# Designing a minibinder for a Geminicoccus response regulator

Target, a Geminicoccus response regulator or one domain of it: MQTAVAGSSTAVLLVEDDPVIALDTSMTLKALGLTQVEIAATLEEAFAALERVTPHLVVMDIDLRGIMSFGLAEHLARQKIPFVFTTGYGEELPLPAEFLGRPVVGKPYDLEELRVALAPYLQTASPTMPEDRSF

Starting binder, 82 residues: SSEEEEAKFRAKHAPMFKILELFVKSGFNDLEDFYNEMVKEGRGEELGNMSLEEFLKEYDEFRLKYRALLKKLREKRKKKKQ

The site combines a helical patch of the target (P19, V20, I21, L23), neighboring loops (Y89, G106 to Y109) and several acidic residues, including D18, D24 and E113. The binder meets it with helices 1 and 4.

All structures here are modeled, so every effect on binding is a prediction, not a measurement. Each mutant starts from the best design so far, and its changes are kept only if it does better. Residues belong to the binder unless marked as the target's.

## Mutant 1

Judge S to T at position 2 with N to F at position 29: does predicted binding drop?

Yes, it drops. F29 rests against target K30, which N29 only grazes, but T2 gives up serine's contact with target Y89. K81 also loses its salt bridge to target E92.

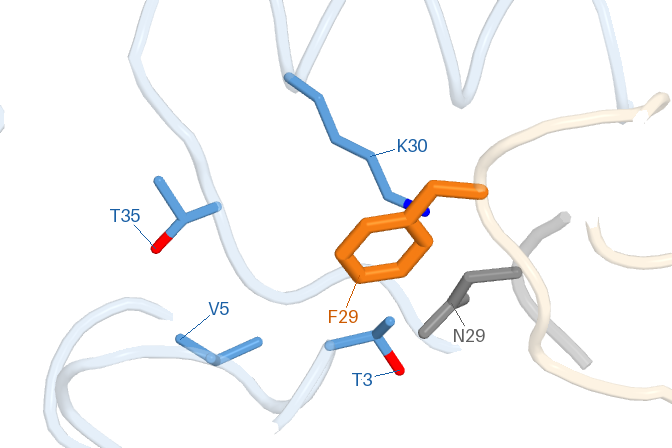
N to F at position 29, with the old side chain gray, the new one orange, and target T3, V5, K30 and T35 blue. In every panel, a dashed line is a polar contact in that particular model; a bond that most other predictions lack is treated as absent in the text.

## Mutant 2

With K to L at position 25 and L to Y at position 70, is affinity gained or lost?

The mutant loses predicted affinity. Y70 keeps leucine's contacts and adds target K107, while L25 forfeits the salt bridge to target E45. That loss may outweigh the added packing.

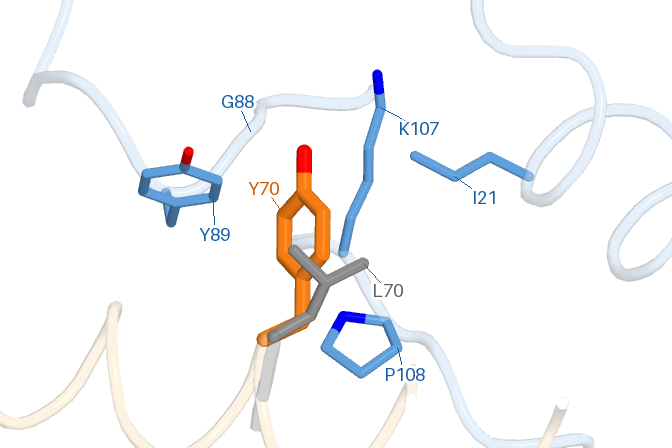
L to Y at position 70, beside target I21, Y89, K107 and P108.

## Mutant 3

Do L to F at position 20 and L to A at position 70 enhance binding?

No, they greatly reduce predicted binding. F20 only brushes target P19, where leucine packs. A70 still touches target Y89 and P108 but no longer reaches target I21, probably leaving a hydrophobic gap.

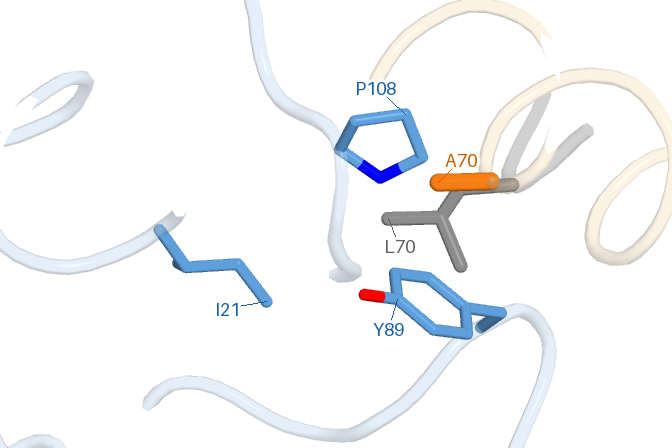
L to A at position 70, beside target I21, Y89 and P108.

## Mutant 4

Judge F to Q at position 23 with R to I at position 63: does predicted binding drop?

No, it climbs sharply, and both changes are kept. Position 23 still lies against target L23, and position 63 against target D24. L31 and Y59 now meet target M27, while L20 leaves target P19. The binder may sit better along the target helix, but neither change can be credited alone.

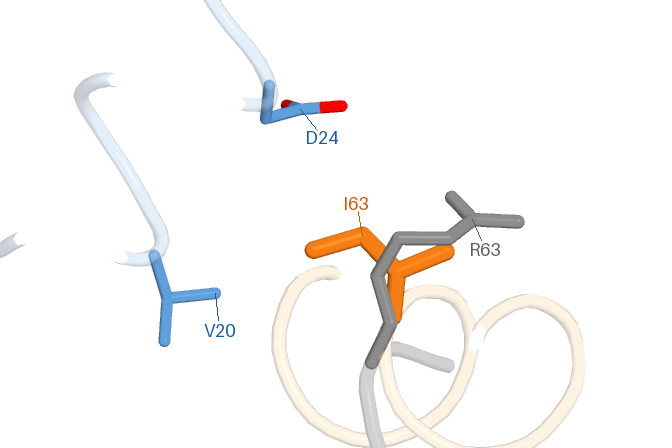
R to I at position 63, beside target V20 and D24.

## Mutant 5

With F to L at position 62 and R to K at position 74, is affinity gained or lost?

The mutant gains predicted affinity and becomes the best design so far. L62 covers target V20 as phenylalanine does. K74 preserves arginine's salt bridge to target E113 and hydrogen bond to the target G106 backbone. Its packing moves from target G106 to target Y89 and P108, and it also bonds to that proline's backbone. Lysine may fit this loop better, though the changes are not tested separately.

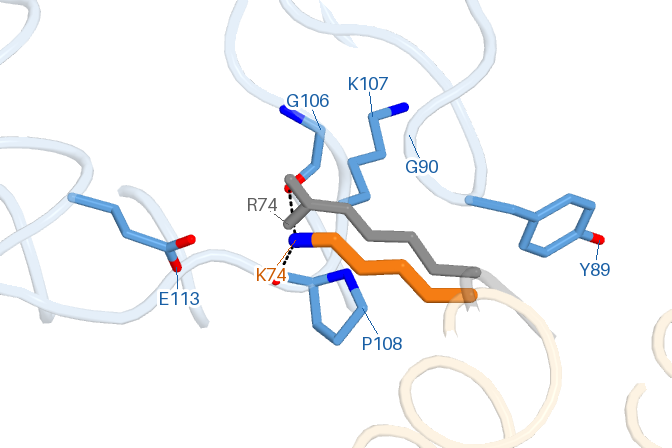
R to K at position 74, among target Y89, G106, P108 and E113.

## Mutant 6

Do I to M at position 63 and K to I at position 74 enhance binding?

No, they greatly reduce predicted binding. M63 stays on target D24 and adds target V20. I74 retains lysine's packing, but without an amino group it loses the backbone hydrogen bonds and the salt bridge to target E113, probably the larger cost.

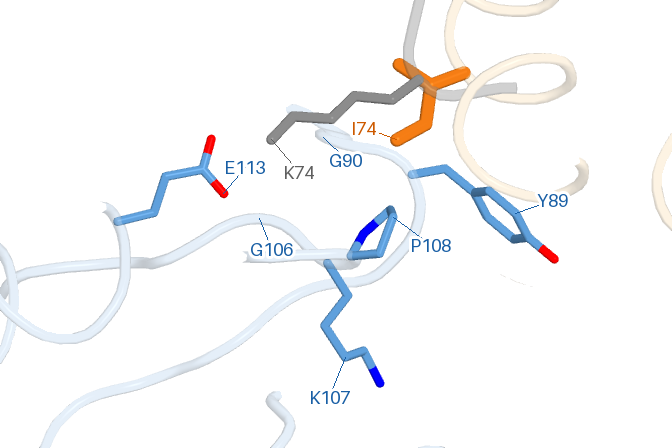
K to I at position 74, among target Y89, G106, P108 and E113.

## Mutant 7

Judge L to W at position 20 with N to M at position 29: does predicted binding drop?

Yes, it drops steeply. W20 keeps target L23 and adds target V20, while M29 trades a hydrogen bond to the target V37 backbone for packing against target L23 and I39. L62 leaves target V20 and Y59 leaves target M27, suggesting that the new side chains disturb existing packing.

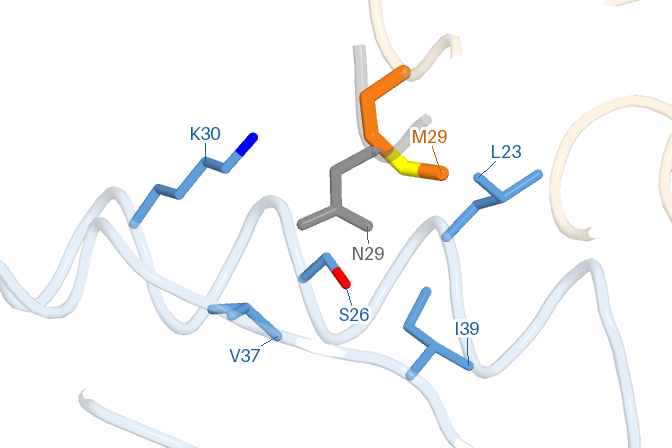
N to M at position 29, near target L23, V37 and I39.

## Mutant 8

With E to K at position 6 and F to L at position 17, is affinity gained or lost?

Much predicted affinity is lost. Replacing E6 removes a negative charge near target D18, but also a hydrogen bond and packing with target Y89. L17 keeps target V20 yet loses target P19, and R10's salt bridge to target D18 disappears. These losses appear to exceed any relief from repulsion.

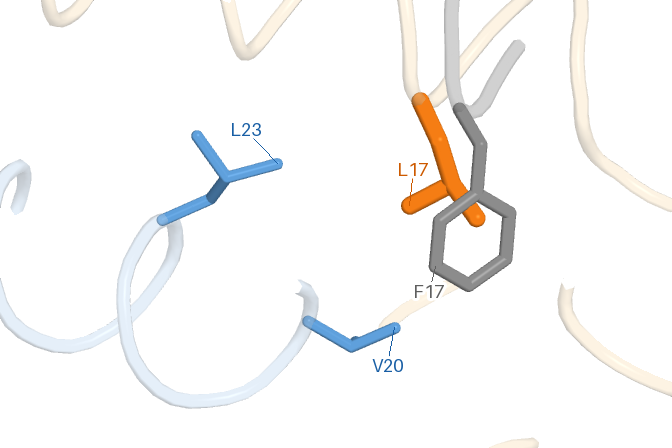
F to L at position 17, near target V20 and L23, with the old binder laid onto the new pose.

## Mutant 9

Do F to T at position 17 and N to S at position 29 enhance binding?

No, they reduce predicted binding. S29 preserves the bond to the target V37 backbone and adds packing there and on target I39. T17 loses target P19 and only grazes target V20, so it seems too small to replace the ring.

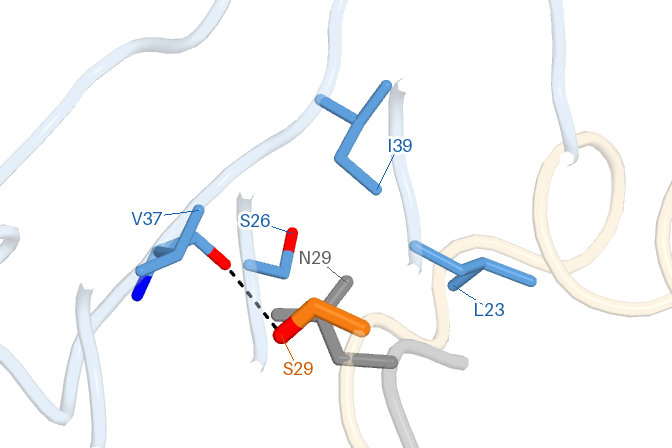
N to S at position 29, near target L23, S26, V37 and I39.

## Mutant 10

Judge E to Q at position 21 with V to A at position 24: does predicted binding drop?

Yes, it drops sharply. Q21 touches target P19 as glutamate does. V24 spans target P19, L23 and I39, whereas A24 reaches only the isoleucine. Valine's branches probably fill a space that alanine leaves open.

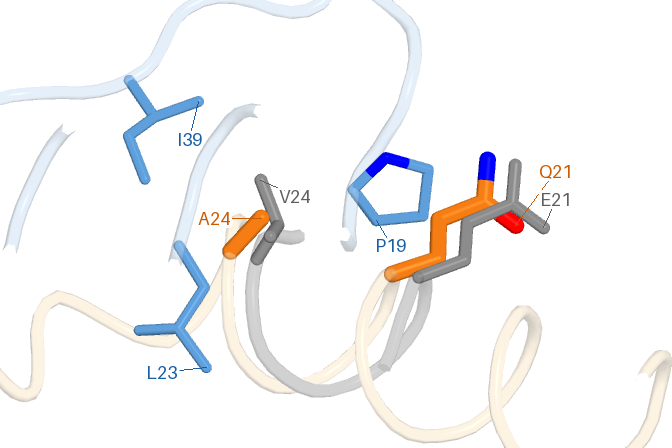
V to A at position 24 and E to Q at position 21, beside target P19, L23 and I39.

## Mutant 11

With L to D at position 62 and K to I at position 71, is affinity gained or lost?

The predicted loss is large. I71 settles onto target P108, which lysine only skims, but D62 lets go of target V20, and N29 loses its bond to target V37. A carboxylate is probably a poor partner for the nonpolar surface of target V20.

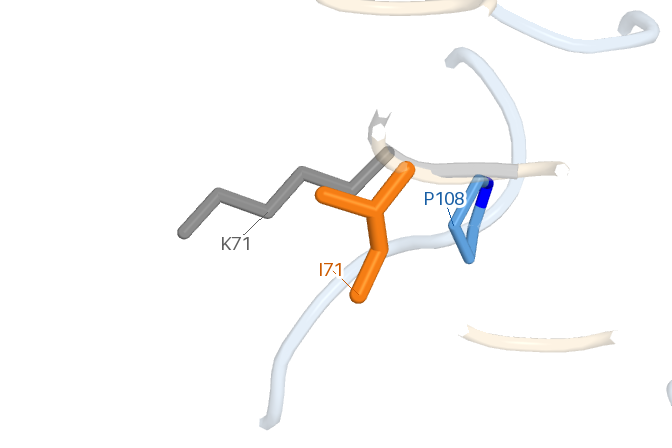
K to I at position 71, beside target P108.

## Mutant 12

Do S to L at position 2 and L to Y at position 20 enhance binding?

No, predicted binding is essentially unaltered, and neither change is kept. L2 touches target Y89 as serine does. Y20 extends leucine's contact with target L23 to target P19 and V20. The contacts do not explain why this broader coverage brings no gain.

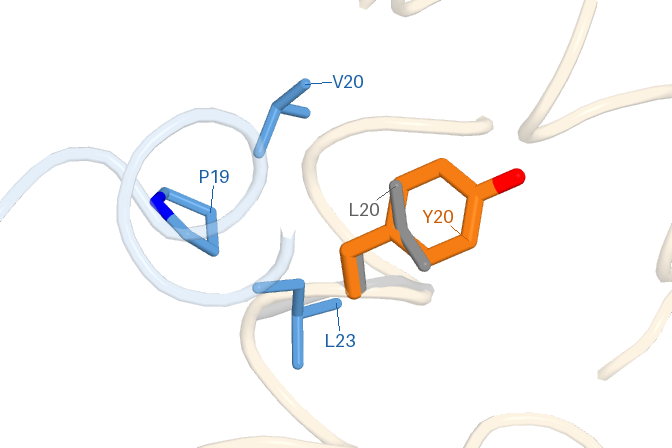
L to Y at position 20, beside target P19, V20 and L23.

## Mutant 13

Judge N to S at position 29 with L to I at position 73: does predicted binding drop?

Yes, it drops. S29 keeps the hydrogen bond to target V37 and adds one to target K30, while I73 stays on target Y89. Neither explains the decline, though S2 leaving target Y89 and R77 losing its packing on target E91 may contribute.

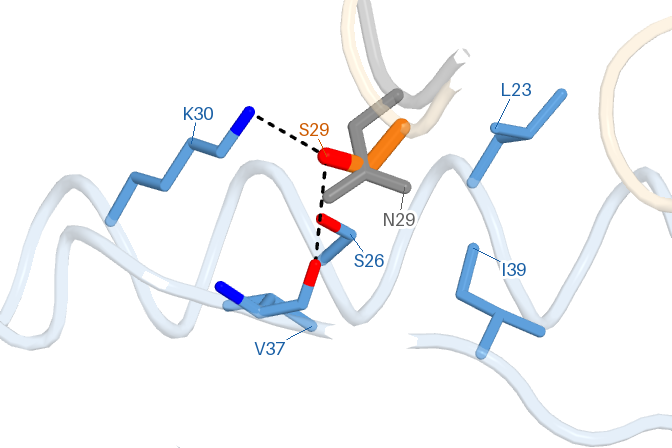
N to S at position 29, near target S26, K30 and V37.

## Mutant 14

With F to H at position 17 and Y to F at position 59, is affinity gained or lost?

Predicted affinity falls heavily. F59 holds target M27 and adds target L23. H17 keeps target P19 but loses target V20, and R10 no longer pairs with target D18. The smaller, more polar histidine ring may suit this hydrophobic patch poorly.

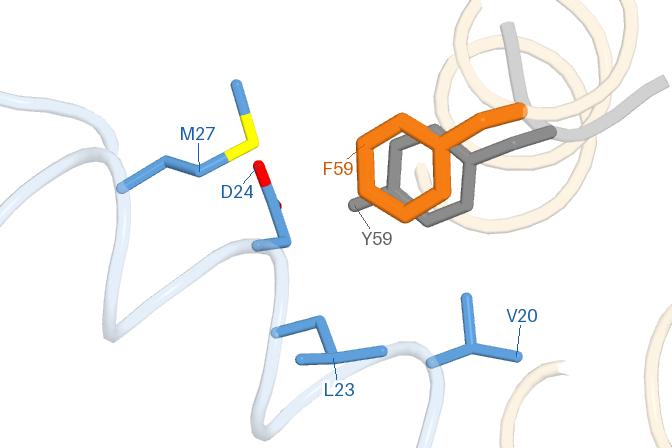
Y to F at position 59, near target V20, L23, D24 and M27.

## Mutant 15

Do F to R at position 17 and K to M at position 74 enhance binding?

No, they reduce predicted binding. R17 stays on target V20 and exchanges target P19 for a salt bridge to target D18. M74 merely skims the loops, losing lysine's hydrogen bonds and its pairing with target E113. The new bridge apparently cannot compensate.

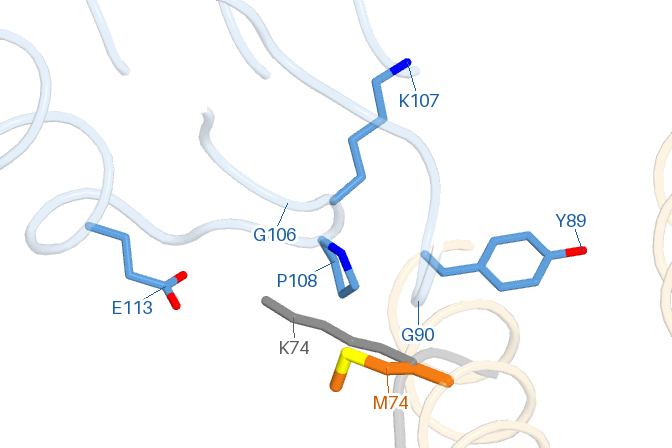
K to M at position 74, among target Y89, G106, P108 and E113.

## Mutant 16

Judge N to F at position 29 with R to E at position 67: does predicted binding drop?

Yes, it drops steeply, and the binder shifts on the target. Neither new side chain holds a stable contact. Gone are N29's bond to target V37, R67's salt bridge to target D24 and its bond to the target Y109 backbone. E67 may also repel target D24.

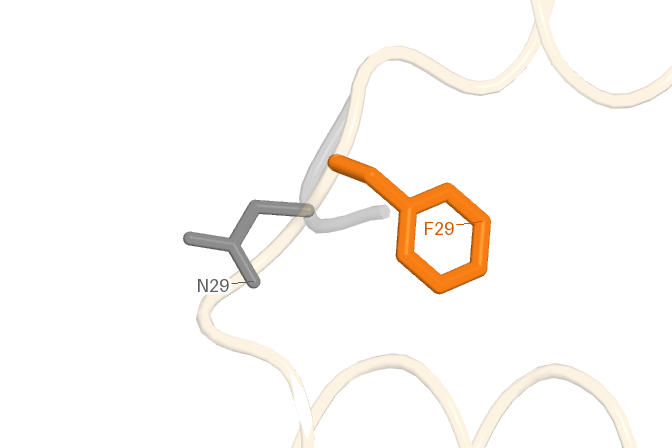
N to F at position 29, with the old binder laid onto the new pose and no target residue close enough to draw.

## Mutant 17

With R to K at position 77 and K to A at position 81, is affinity gained or lost?

Neither; predicted affinity is roughly conserved, and the changes are not kept. K77 maintains the salt bridge to target E91 while moving its packing to target Y89. A81 loses the bridge to target E92, which therefore looks dispensable here.

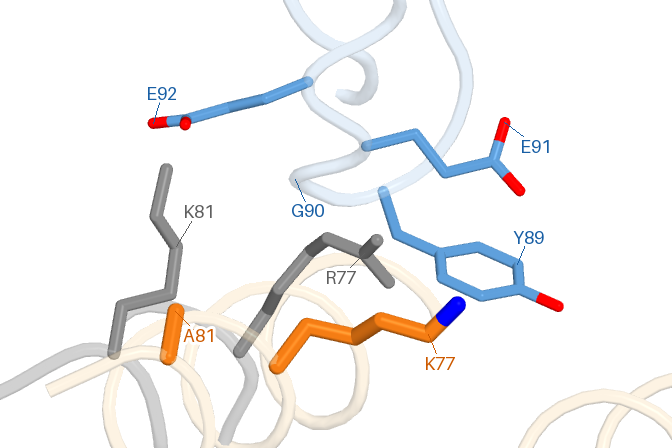
R to K at position 77 and K to A at position 81, near target Y89, E91 and E92.

## What this target wants from a binder

Mutant 5 is the best design overall, predicted to bind far better than the start. It carries F to Q at position 23, F to L at position 62, R to I at position 63 and R to K at position 74.

Final binder: SSEEEEAKFRAKHAPMFKILELQVKSGFNDLEDFYNEMVKEGRGEELGNMSLEEFLKEYDELILKYRALLKKLKEKRKKKKQ

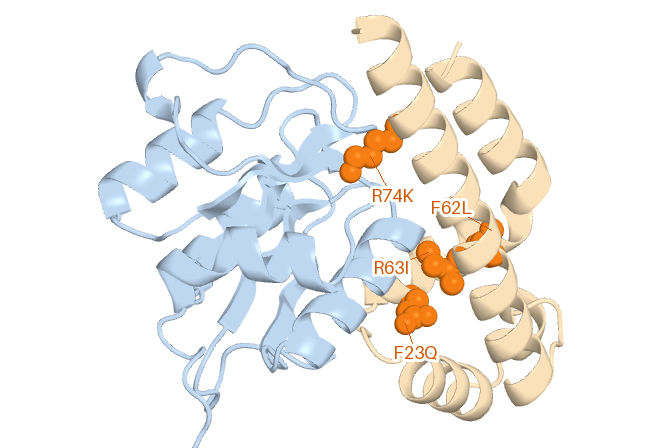
The final complex, with the target pale blue, the binder pale orange and side chains that differ from the start as orange spheres.

Because the changes come in pairs, preferences at single positions are inferences. The predictions favor hydrophobic cover for the target helix: F17 over target P19 and V20, V24 between target P19, L23 and I39, and L62 on target V20. L70 links target I21 to the loops, and Q23 with I63 gives the largest predicted gain.

They also favor well-placed polar groups around this core. Positive R10, R67 and K74 pair with target D18, D24 and E113, respectively. N29, R67 and K74 hydrogen-bond to the target backbone, and E6 to target Y89. Positions 2, 20, 77 and 81 tolerate some substitutions.

The predictions argue against shrinking positions 17, 24 or 70, making 17 polar, placing acids at 62 or 67, and removing the charge at 74. Extra contacts alone are a poor guide, since many mutants gain them and still lose predicted affinity.